# Changing a nanobody against an ABM domain-containing protein

The starting design is a nanobody (VHH) of 125 residues, modelled against an ABM domain-containing protein from Alphaproteobacteria. Every structure and every outcome here comes from computation, not from measurement.

Target sequence: MDDQTLEIVTFKTVSDASPDAVLVAGQGILPWLHAQPGFLSRHLGQAEDGQWVDCVRWETKADAFAAADAIMSAPGAAAFMGVIEPGSVVMRHYHVTLAA

Starting design: QVQLQESGGGLVQAGGSLRLSCAASGRTSEFLNTGWFRQAPGKEREFVAAIGRIFGSTKYVDSVKGRFTISRDNSKNTVYLEMNSLKPEDTAVYYCGASEEYSSRFDLEGIYDYWGQGTQVTVSS

This is the structural model for those sequences.
């Protein structure tokens, strides 16, 4: 609990990516994510203005950063990156201080 | 505390090369964006090049493309700017900036939370 980390990524999609295509591409990396040390949970969502958020919780900040270093080699990563609008990605990490 | 230290500046003749380093120290400094900016006398600070830790992303200002290369040392918390074919117009104080947040908008000064003191690069003709 002490070092749990919430990883928040926001992005927009390329103009020809449907929400279903984004969901399929996002699901494609899920088996890899489940295998990563410290992976706890993932929520992928879309706001009404079309912006997406990918929220992943990790046991530690080190686990989150190790996964970030390795994700470009993950099966399915190219497909997921392909639906993301270049220049739109923001990623931030938060230390979890309260979980309910 | 996180601190950034630039090094590698100096005086070089036109056509020459320099390698700048931006090293981070302090508690686990896990930067997701590192960028180089420069400021010539009488001018505003301008973007030069940046690298993101994820996606292998890099961006360069047009005037340095093909001449400058930014890279990150996988084993160190250090980012390098290899500067080749230097021109007098490249003369400036070079600053590195870093952020613990990733943003694909590399050329915006506002995304960088930490800055070094700068290193002088002088290119003589």
């Amino acid at each position: 609990m002490d070092d749990q980390t919430l990883e928040i990524v926001t992005f927009k999609t390329v103009s020809d990516a449907s929400p279903d295509a984004v969901l399929v591409a996002g699901q494609g990396i899920l088996p890899w994510l489940h295998a990563q040390p410290g992976f706890l949970s993932r929520h992928l969502g879309q706001a009404e203005d079309g912006q997406w958020v990918d929220c992943v919780r990790w046991e530690t900040k080190a686990d989150a950063f190790a996964a970030a270093d390795a994700i470009m080699s993950a099966p399915g990563a190219a497909a997921f990156m392909g639906v993301i609008e270049p220049g739109s990605v923001v990623m931030r990490h938060y230390h979890v201080t309260l979980a309910a | 505390q996180v601190q950034l230290q630039e090094s590698g500046g100096g005086l070089v003749q036109a056509g020459g090369s320099l390698r700048l380093s931006c090293a981070a120290s302090g508690r686990t400094s896990e930067f997701l964006n590192t960028g180089w900016f420069r400021q010539a006398p009488g001018k505003e600070r301008e973007f030069v090049a940046a690298i993101g830790r994820i996606f292998g992303s890099t961006k360069y200002v047009d005037s340095v493309k093909g001449r400058f290369t930014i890279s990150r040392d996988n084993s160190k918390n250090t980012v390098y700017l290899e500067m080749n074919s230097l021109k007098p117009e490249d003369t400036a104080v070079y600053y590195c900036g870093a952020s613990e947040e990733y943003s694909s908008r590399f050329d915006l000064e506002g995304i960088y939370d930490y800055w070094g003191q700068g290193t002088q690069v002088t290119v003589s003709s």

Residues are numbered sequentially along each chain, without an antibody numbering scheme. In the binder's CDR1, Glu30 and Leu32 rest on the target's helical Phe65, and Leu32 also reaches target Met91. In CDR2, Arg53 lies against Phe65 and forms a salt bridge with target Asp69. Ile54 covers target Ala68 and Met91, while Phe55 meets target Met72, Met81 and Val89.

CDR3 runs along a target strand and the loop leading into it. Binder Glu101 touches target Val90 and pairs with Arg92. Binder Tyr102 and Ser104 make backbone hydrogen bonds with Met91 and Val89, respectively.

Each mutant is built from, and compared with, the best design so far, called the reference.

## R105E

Problem: What does the charge reversal R105E do in CDR3?

Solution: The mutant ranks about the same, so the starting design remains the reference. Binder Arg105 only grazes target Gly87, which may explain the indifference to its charge. The mutant's placement is uncertain, so no contacts can be assigned to the glutamate.

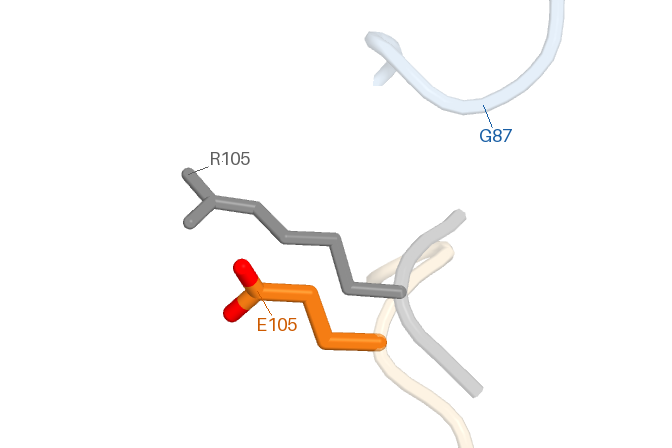
R105E near target Gly87, with the old side chain gray, the new one orange and target residues blue. These views use one predicted model apiece and draw its polar contacts as dashes; the description keeps to bonds found in a majority of the models.

## F55Q

Problem: How does the design respond to F55Q in CDR2?

Solution: Computed binding goes down, and the change is dropped. Binder Phe55 lies against target Met72, Met81 and Val89, all nonpolar. Glutamine's polar amide probably suits this greasy patch less well than a ring does, although the mutant yields no reliable pose to confirm it.

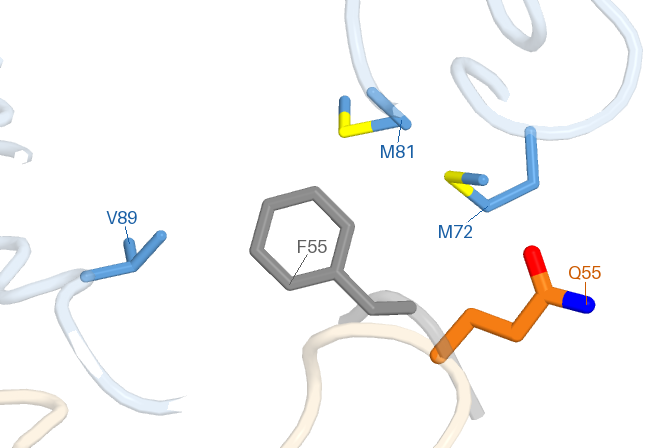
F55Q with target Met72, Met81 and Val89.

## I54Y and F55L

Problem: What happens when CDR2 takes I54Y and F55L together?

Solution: The pair ranks worse and is discarded. In the reference, binder Ile54 fits against target Ala68 and Met91. Tyrosine may be too bulky there, or leucine may cover less of Phe55's patch. With two changes and no dependable pose, the cause stays open.

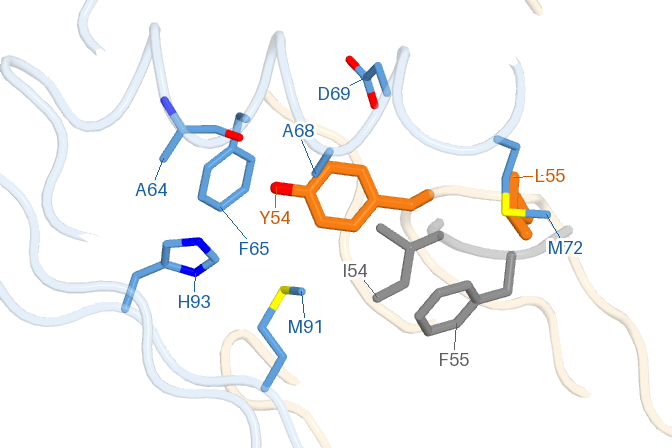
I54Y and F55L laid onto the earlier design's pose, with target residues including Ala68, Met72 and Met91.

## E30P and S104T

Problem: How does E30P in CDR1 fare alongside S104T in CDR3?

Solution: Computed binding falls, leaving the reference as it is. Binder Glu30 rests on target Phe65, while Ser104 sits against target Gly87 and hydrogen-bonds to Val89. Proline restricts the backbone and threonine adds a branch close to it. Either could disturb the fit, but the mutant cannot be placed with confidence.

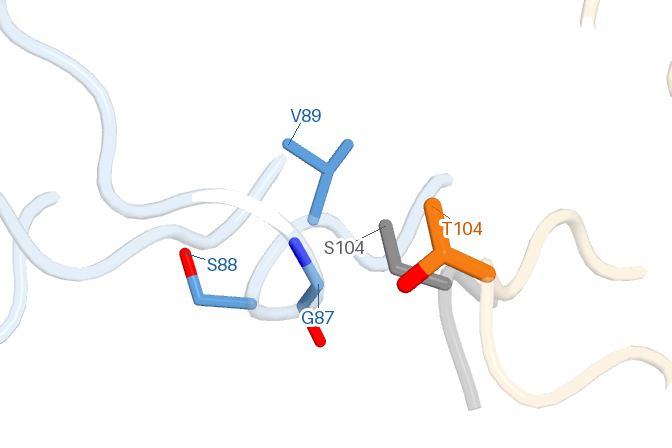
S104T with target Gly87, Ser88 and Val89.

## E30A, F55L, Y102W and S103H

Problem: What comes of combining E30A, F55L, Y102W and S103H?

Solution: This mutant ranks worse, and none of its changes is kept. It alters the binder's Glu30 on target Phe65, Phe55 on the methionine patch and Tyr102 on target Val89 and Met91, as well as Ser103, which just brushes Val89. The new pose is unreliable, and no single change can be blamed.

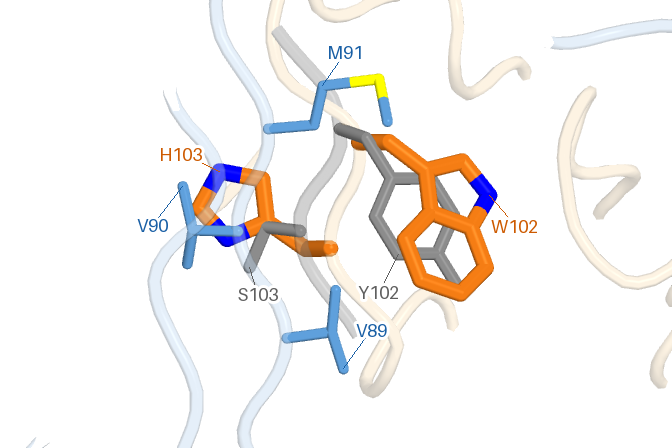
Y102W and S103H with target Val89, Val90 and Met91.

## L32F, F55Q, Y102T and S104N

Problem: Where do L32F, F55Q, Y102T and S104N take the design?

Solution: Computed binding goes down, so the reference stands. All four binder positions touch the target in the reference, including Leu32 against target Phe65 and Met91. F55Q is already unfavorable alone, and the mutant has no trustworthy pose, so little can be learned about the other three.

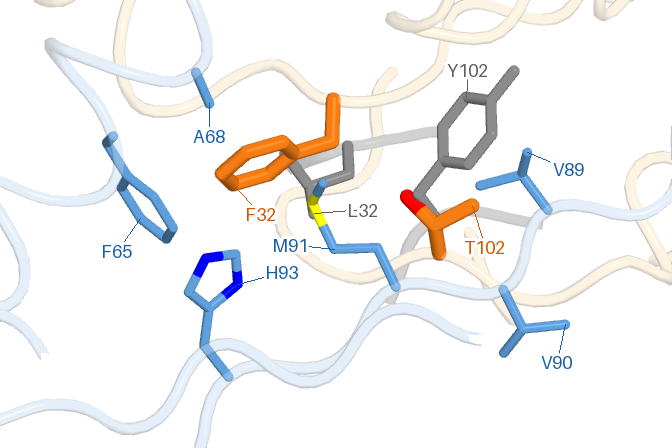
L32F and Y102T with target residues including Phe65, Val89 and Met91.

## S104G

Problem: What is the effect of S104G on its own?

Solution: Computed binding goes up, and this mutant becomes the reference. Binder Gly104 keeps the backbone-to-backbone hydrogen bond with target Val89, but gives up serine's additional bond to that residue and its packing on Gly87. Lost contacts do not explain a gain. Perhaps glycine's small size and flexibility let the two backbones pair more comfortably.

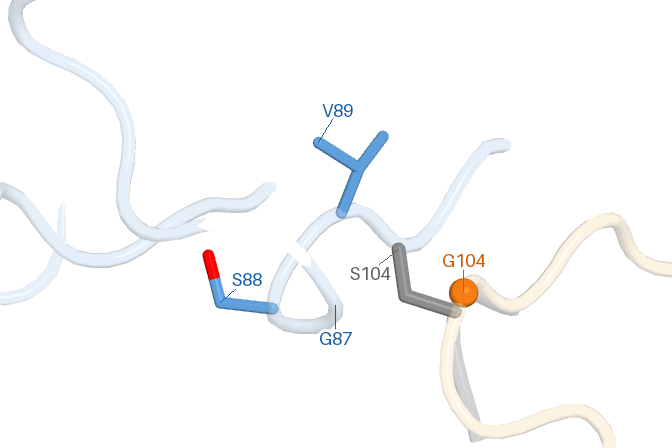
S104G with target Gly87, Ser88 and Val89.

## Y102G

Problem: What does Y102G do to the design?

Solution: The mutant ranks far worse and is set aside. Binder Tyr102 packs against target Val89 and Met91 while its backbone bonds to Met91. Glycine could in principle keep that bond, so the loss probably reflects the missing ring or a looser loop. The mutant has no clear placement on the target.

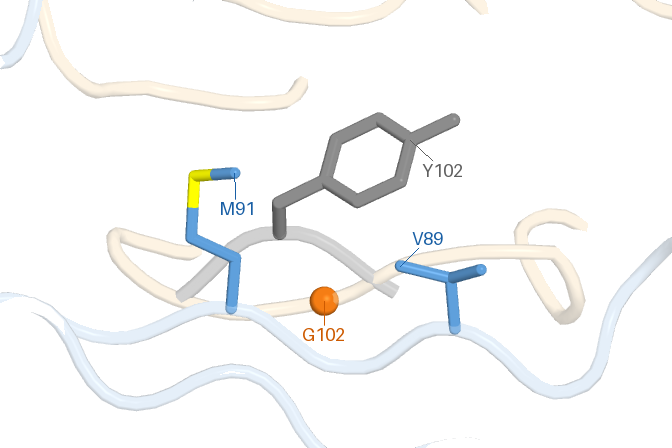
Y102G laid onto the earlier design's pose, with target Val89 and Met91.

## E101V and S103Y

Problem: How do E101V and S103Y perform as a pair?

Solution: Computed binding goes up by a large margin, and both changes enter the reference. Binder Glu101 touches target Val90 and forms a salt bridge with Arg92, whereas Val101 simply packs against Arg92. Binder Tyr103 now covers Val90, in place of serine's faint contact with Val89.

Nonpolar contact along the strand seems to outweigh the salt bridge, plausibly because exposed charge pairs compete with water. Neither change is tested alone, so the credit belongs to the pair.

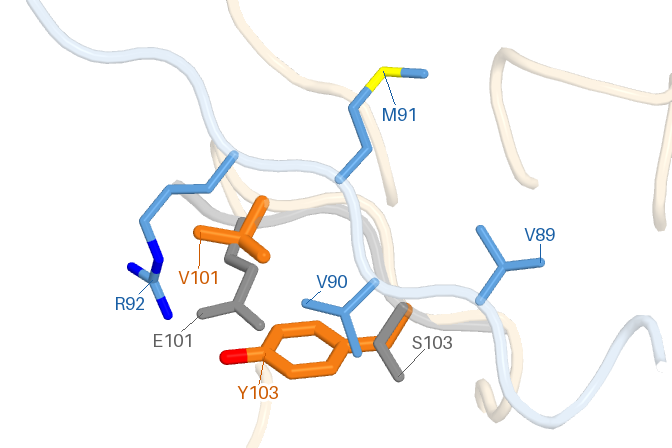
E101V and S103Y with target Val89, Val90, Met91 and Arg92.

## E30Y, R53I, Y102S and Y103R

Problem: What follows from E30Y, R53I, Y102S and Y103R together?

Solution: Computed binding drops sharply, and the mutant is discarded. In the current reference, binder Glu30 pairs with target Lys61, Arg53 pairs with target Asp69, and the two tyrosines cover target Val89 to Met91. The changes remove both of these charge partners and both CDR3 rings. Any of these losses could matter, and no reliable pose emerges.

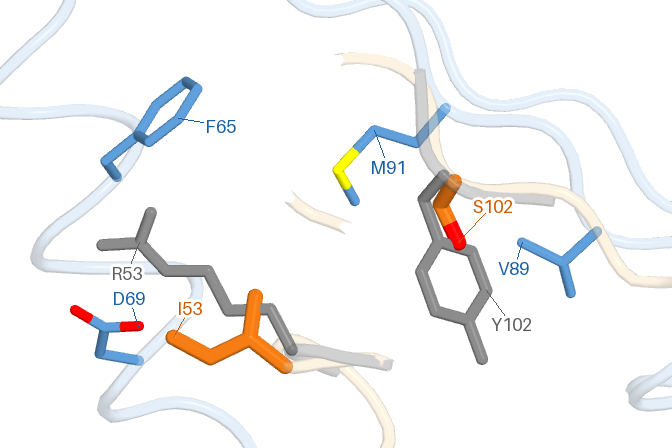
Y102S and R53I laid onto the earlier design's pose, with target Phe65, Asp69, Val89 and Met91.

## T28G, S29Q, E30D and R105E

Problem: How does the design take T28G, S29Q, E30D and R105E?

Solution: It ranks better, and all four changes carry forward. Binder Asp30 keeps the salt bridge with target Lys61 and also rests on Phe65, while binder Glu105 settles against target Gly87. Binder position 28 still makes no lasting contact, and position 29 still only skims Phe65.

The added packing may help, though it comes with a possible repulsion as binder Arg27 approaches target Lys61. The gain cannot be assigned to one change.

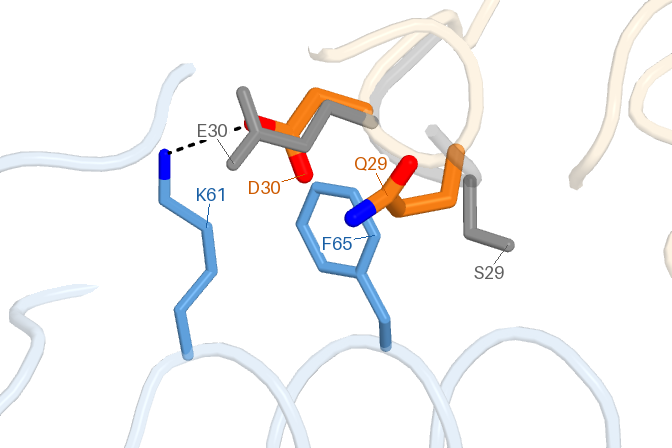
E30D and S29Q with target Lys61 and Phe65.

## D30K and F55D

Problem: What is the result of D30K with F55D?

Solution: Computed binding goes down, and neither change is kept. Binder Lys30 stays on target Phe65 but loses the salt bridge with Lys61, whose charge it now shares. Binder Asp55 touches only Met72 of the three target residues that phenylalanine reaches, and a carboxylate is probably ill suited to that nonpolar surface. Elsewhere, binder Arg53 leaves Phe65 and Arg27 is no longer near Lys61.

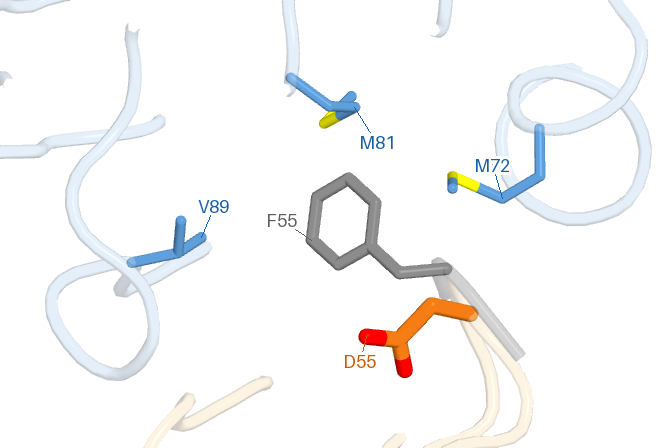
F55D with target Met72, Met81 and Val89.

## F31L and F106M

Problem: What do F31L in CDR1 and F106M in CDR3 bring?

Solution: The mutant ranks better and takes over as the reference. Neither binder position touches the target consistently, before or after, so the contacts offer no explanation. An effect on the shape of the loops is possible.

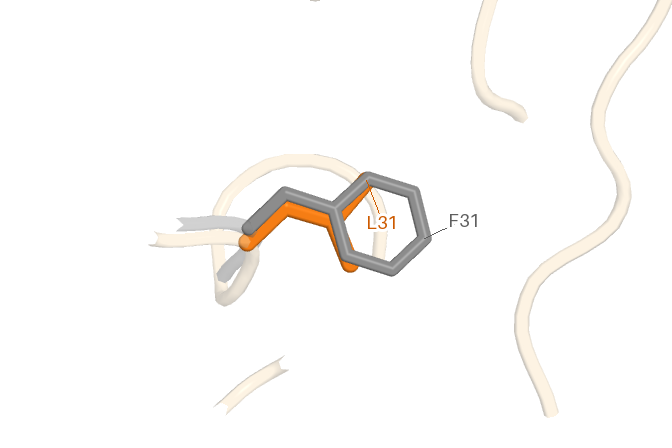
F31L, with no target residue close enough to be drawn.

## Q29S and G110S

Problem: How does Q29S combined with G110S compare?

Solution: Computed binding is essentially unchanged, and the reference stays. Binder position 29 only grazes target Phe65 with either side chain, and position 110 has no lasting contact. Both appear peripheral to the interface.

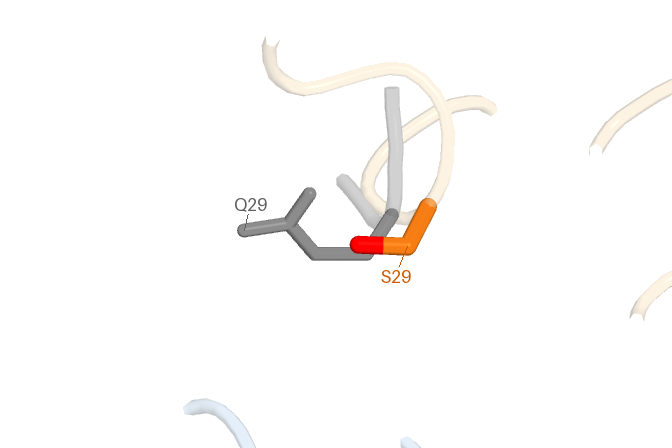
Q29S, with no target residue near enough to show.

## G110S

Problem: What does G110S do alone?

Solution: It ranks about level with the reference and is not adopted. Neither glycine nor serine at binder position 110 engages the target steadily, and the loop appears to tolerate both.

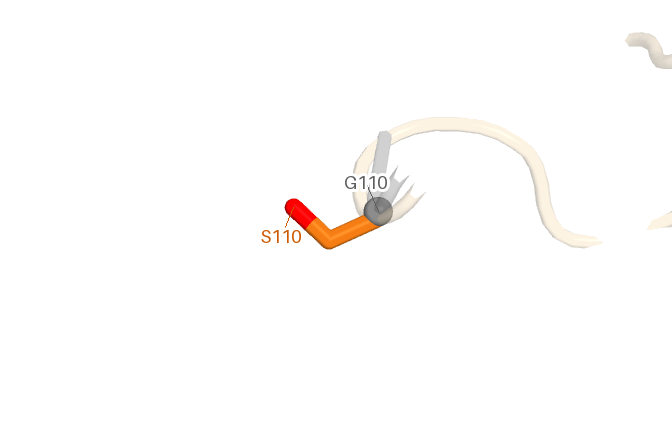
G110S, with no target residue within drawing distance.

## I54V and F55S

Problem: How does CDR2 respond to I54V and F55S?

Solution: Computed binding goes down, so the reference holds. Binder Val54 keeps target Met91 but loses Ala68. Binder Ser55 keeps target Met72 but loses Met81 and Val89. The shorter side chains cover less nonpolar surface, a likely reason for the decline.

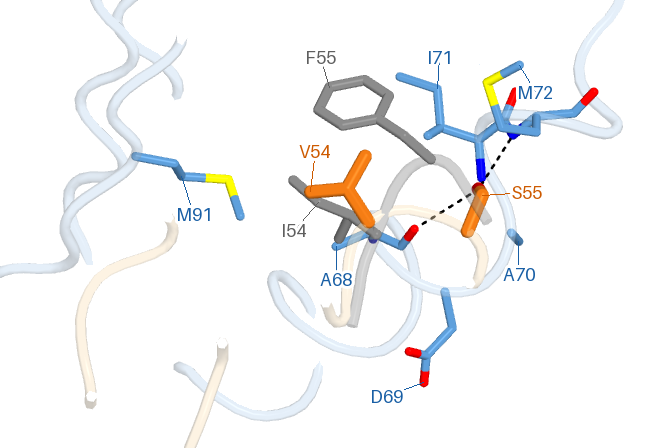
F55S and I54V, with the old binder laid onto the new pose and target residues including Ala68, Met72 and Met91.

## G28A, Q29S, I54V and G110S

Problem: What happens with G28A, Q29S, I54V and G110S?

Solution: The ranking hardly moves, and the reference is retained. Binder Val54 again loses target Ala68 while keeping Met91, and the other three positions make little or no contact. Since valine is tolerated here with Phe55 present, F55S is the likelier cause of the previous mutant's decline.

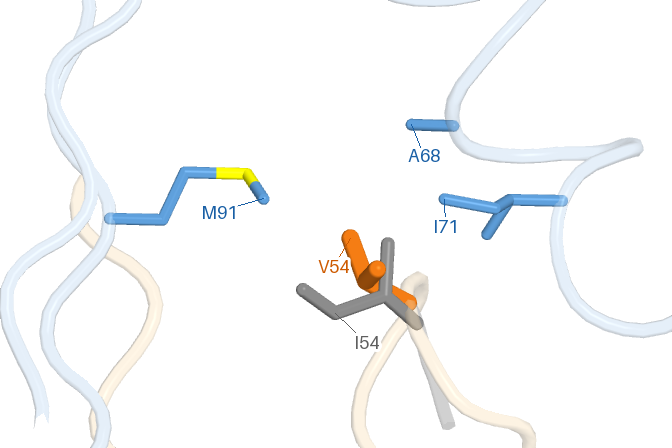
I54V with target Ala68, Ile71 and Met91.

## The final design

The best design overall is the reference established by F31L and F106M. It carries T28G, S29Q, E30D, F31L, E101V, S103Y, S104G, R105E and F106M. It ranks far better than the start, and its interface is predicted with confidence.

Final design: QVQLQESGGGLVQAGGSLRLSCAASGRGQDLLNTGWFRQAPGKEREFVAAIGRIFGSTKYVDSVKGRFTISRDNSKNTVYLEMNSLKPEDTAVYYCGASEVYYGEMDLEGIYDYWGQGTQVTVSS

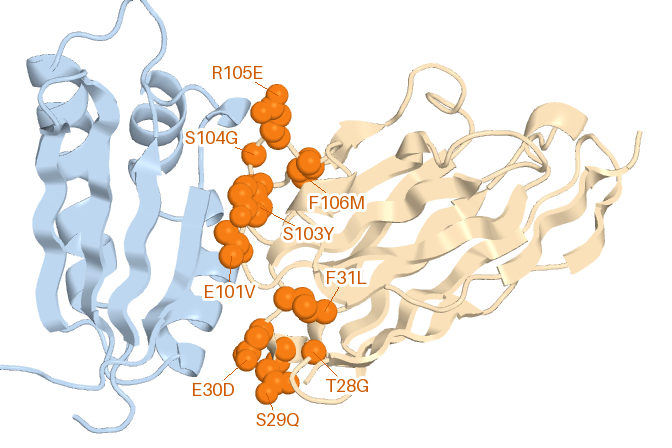
The final complex, with the target pale blue, the binder pale orange and side chains that differ from the start as orange spheres.

## What this target wants from a binder

The predictions favor nonpolar cover for the target's Met72, Met81, Val89 and Met91, supplied by aromatic rings at binder positions 55 and 102. Every mutant that replaces either ring ranks worse, though only F55Q and Y102G isolate the effect. Next to them, a branched aliphatic residue at binder position 54, isoleucine or valine, suits Met91.

Along the target strand, the predictions favor backbone pairing through binder positions 102 and 104, with glycine at 104. Binder Val101 and Tyr103 are favored together, packing on target Arg92 and Val90 without a salt bridge.

On the helix, binder Asp30, Leu32 and Arg53 gather around target Phe65. An acid at position 30 complements target Lys61 and arginine at 53 complements Asp69, although neither pairing is tested alone.

The predictions argue against small, polar or charged residues at binder position 55, against stripping the ring from 102 and, less certainly, against a positive charge at 30.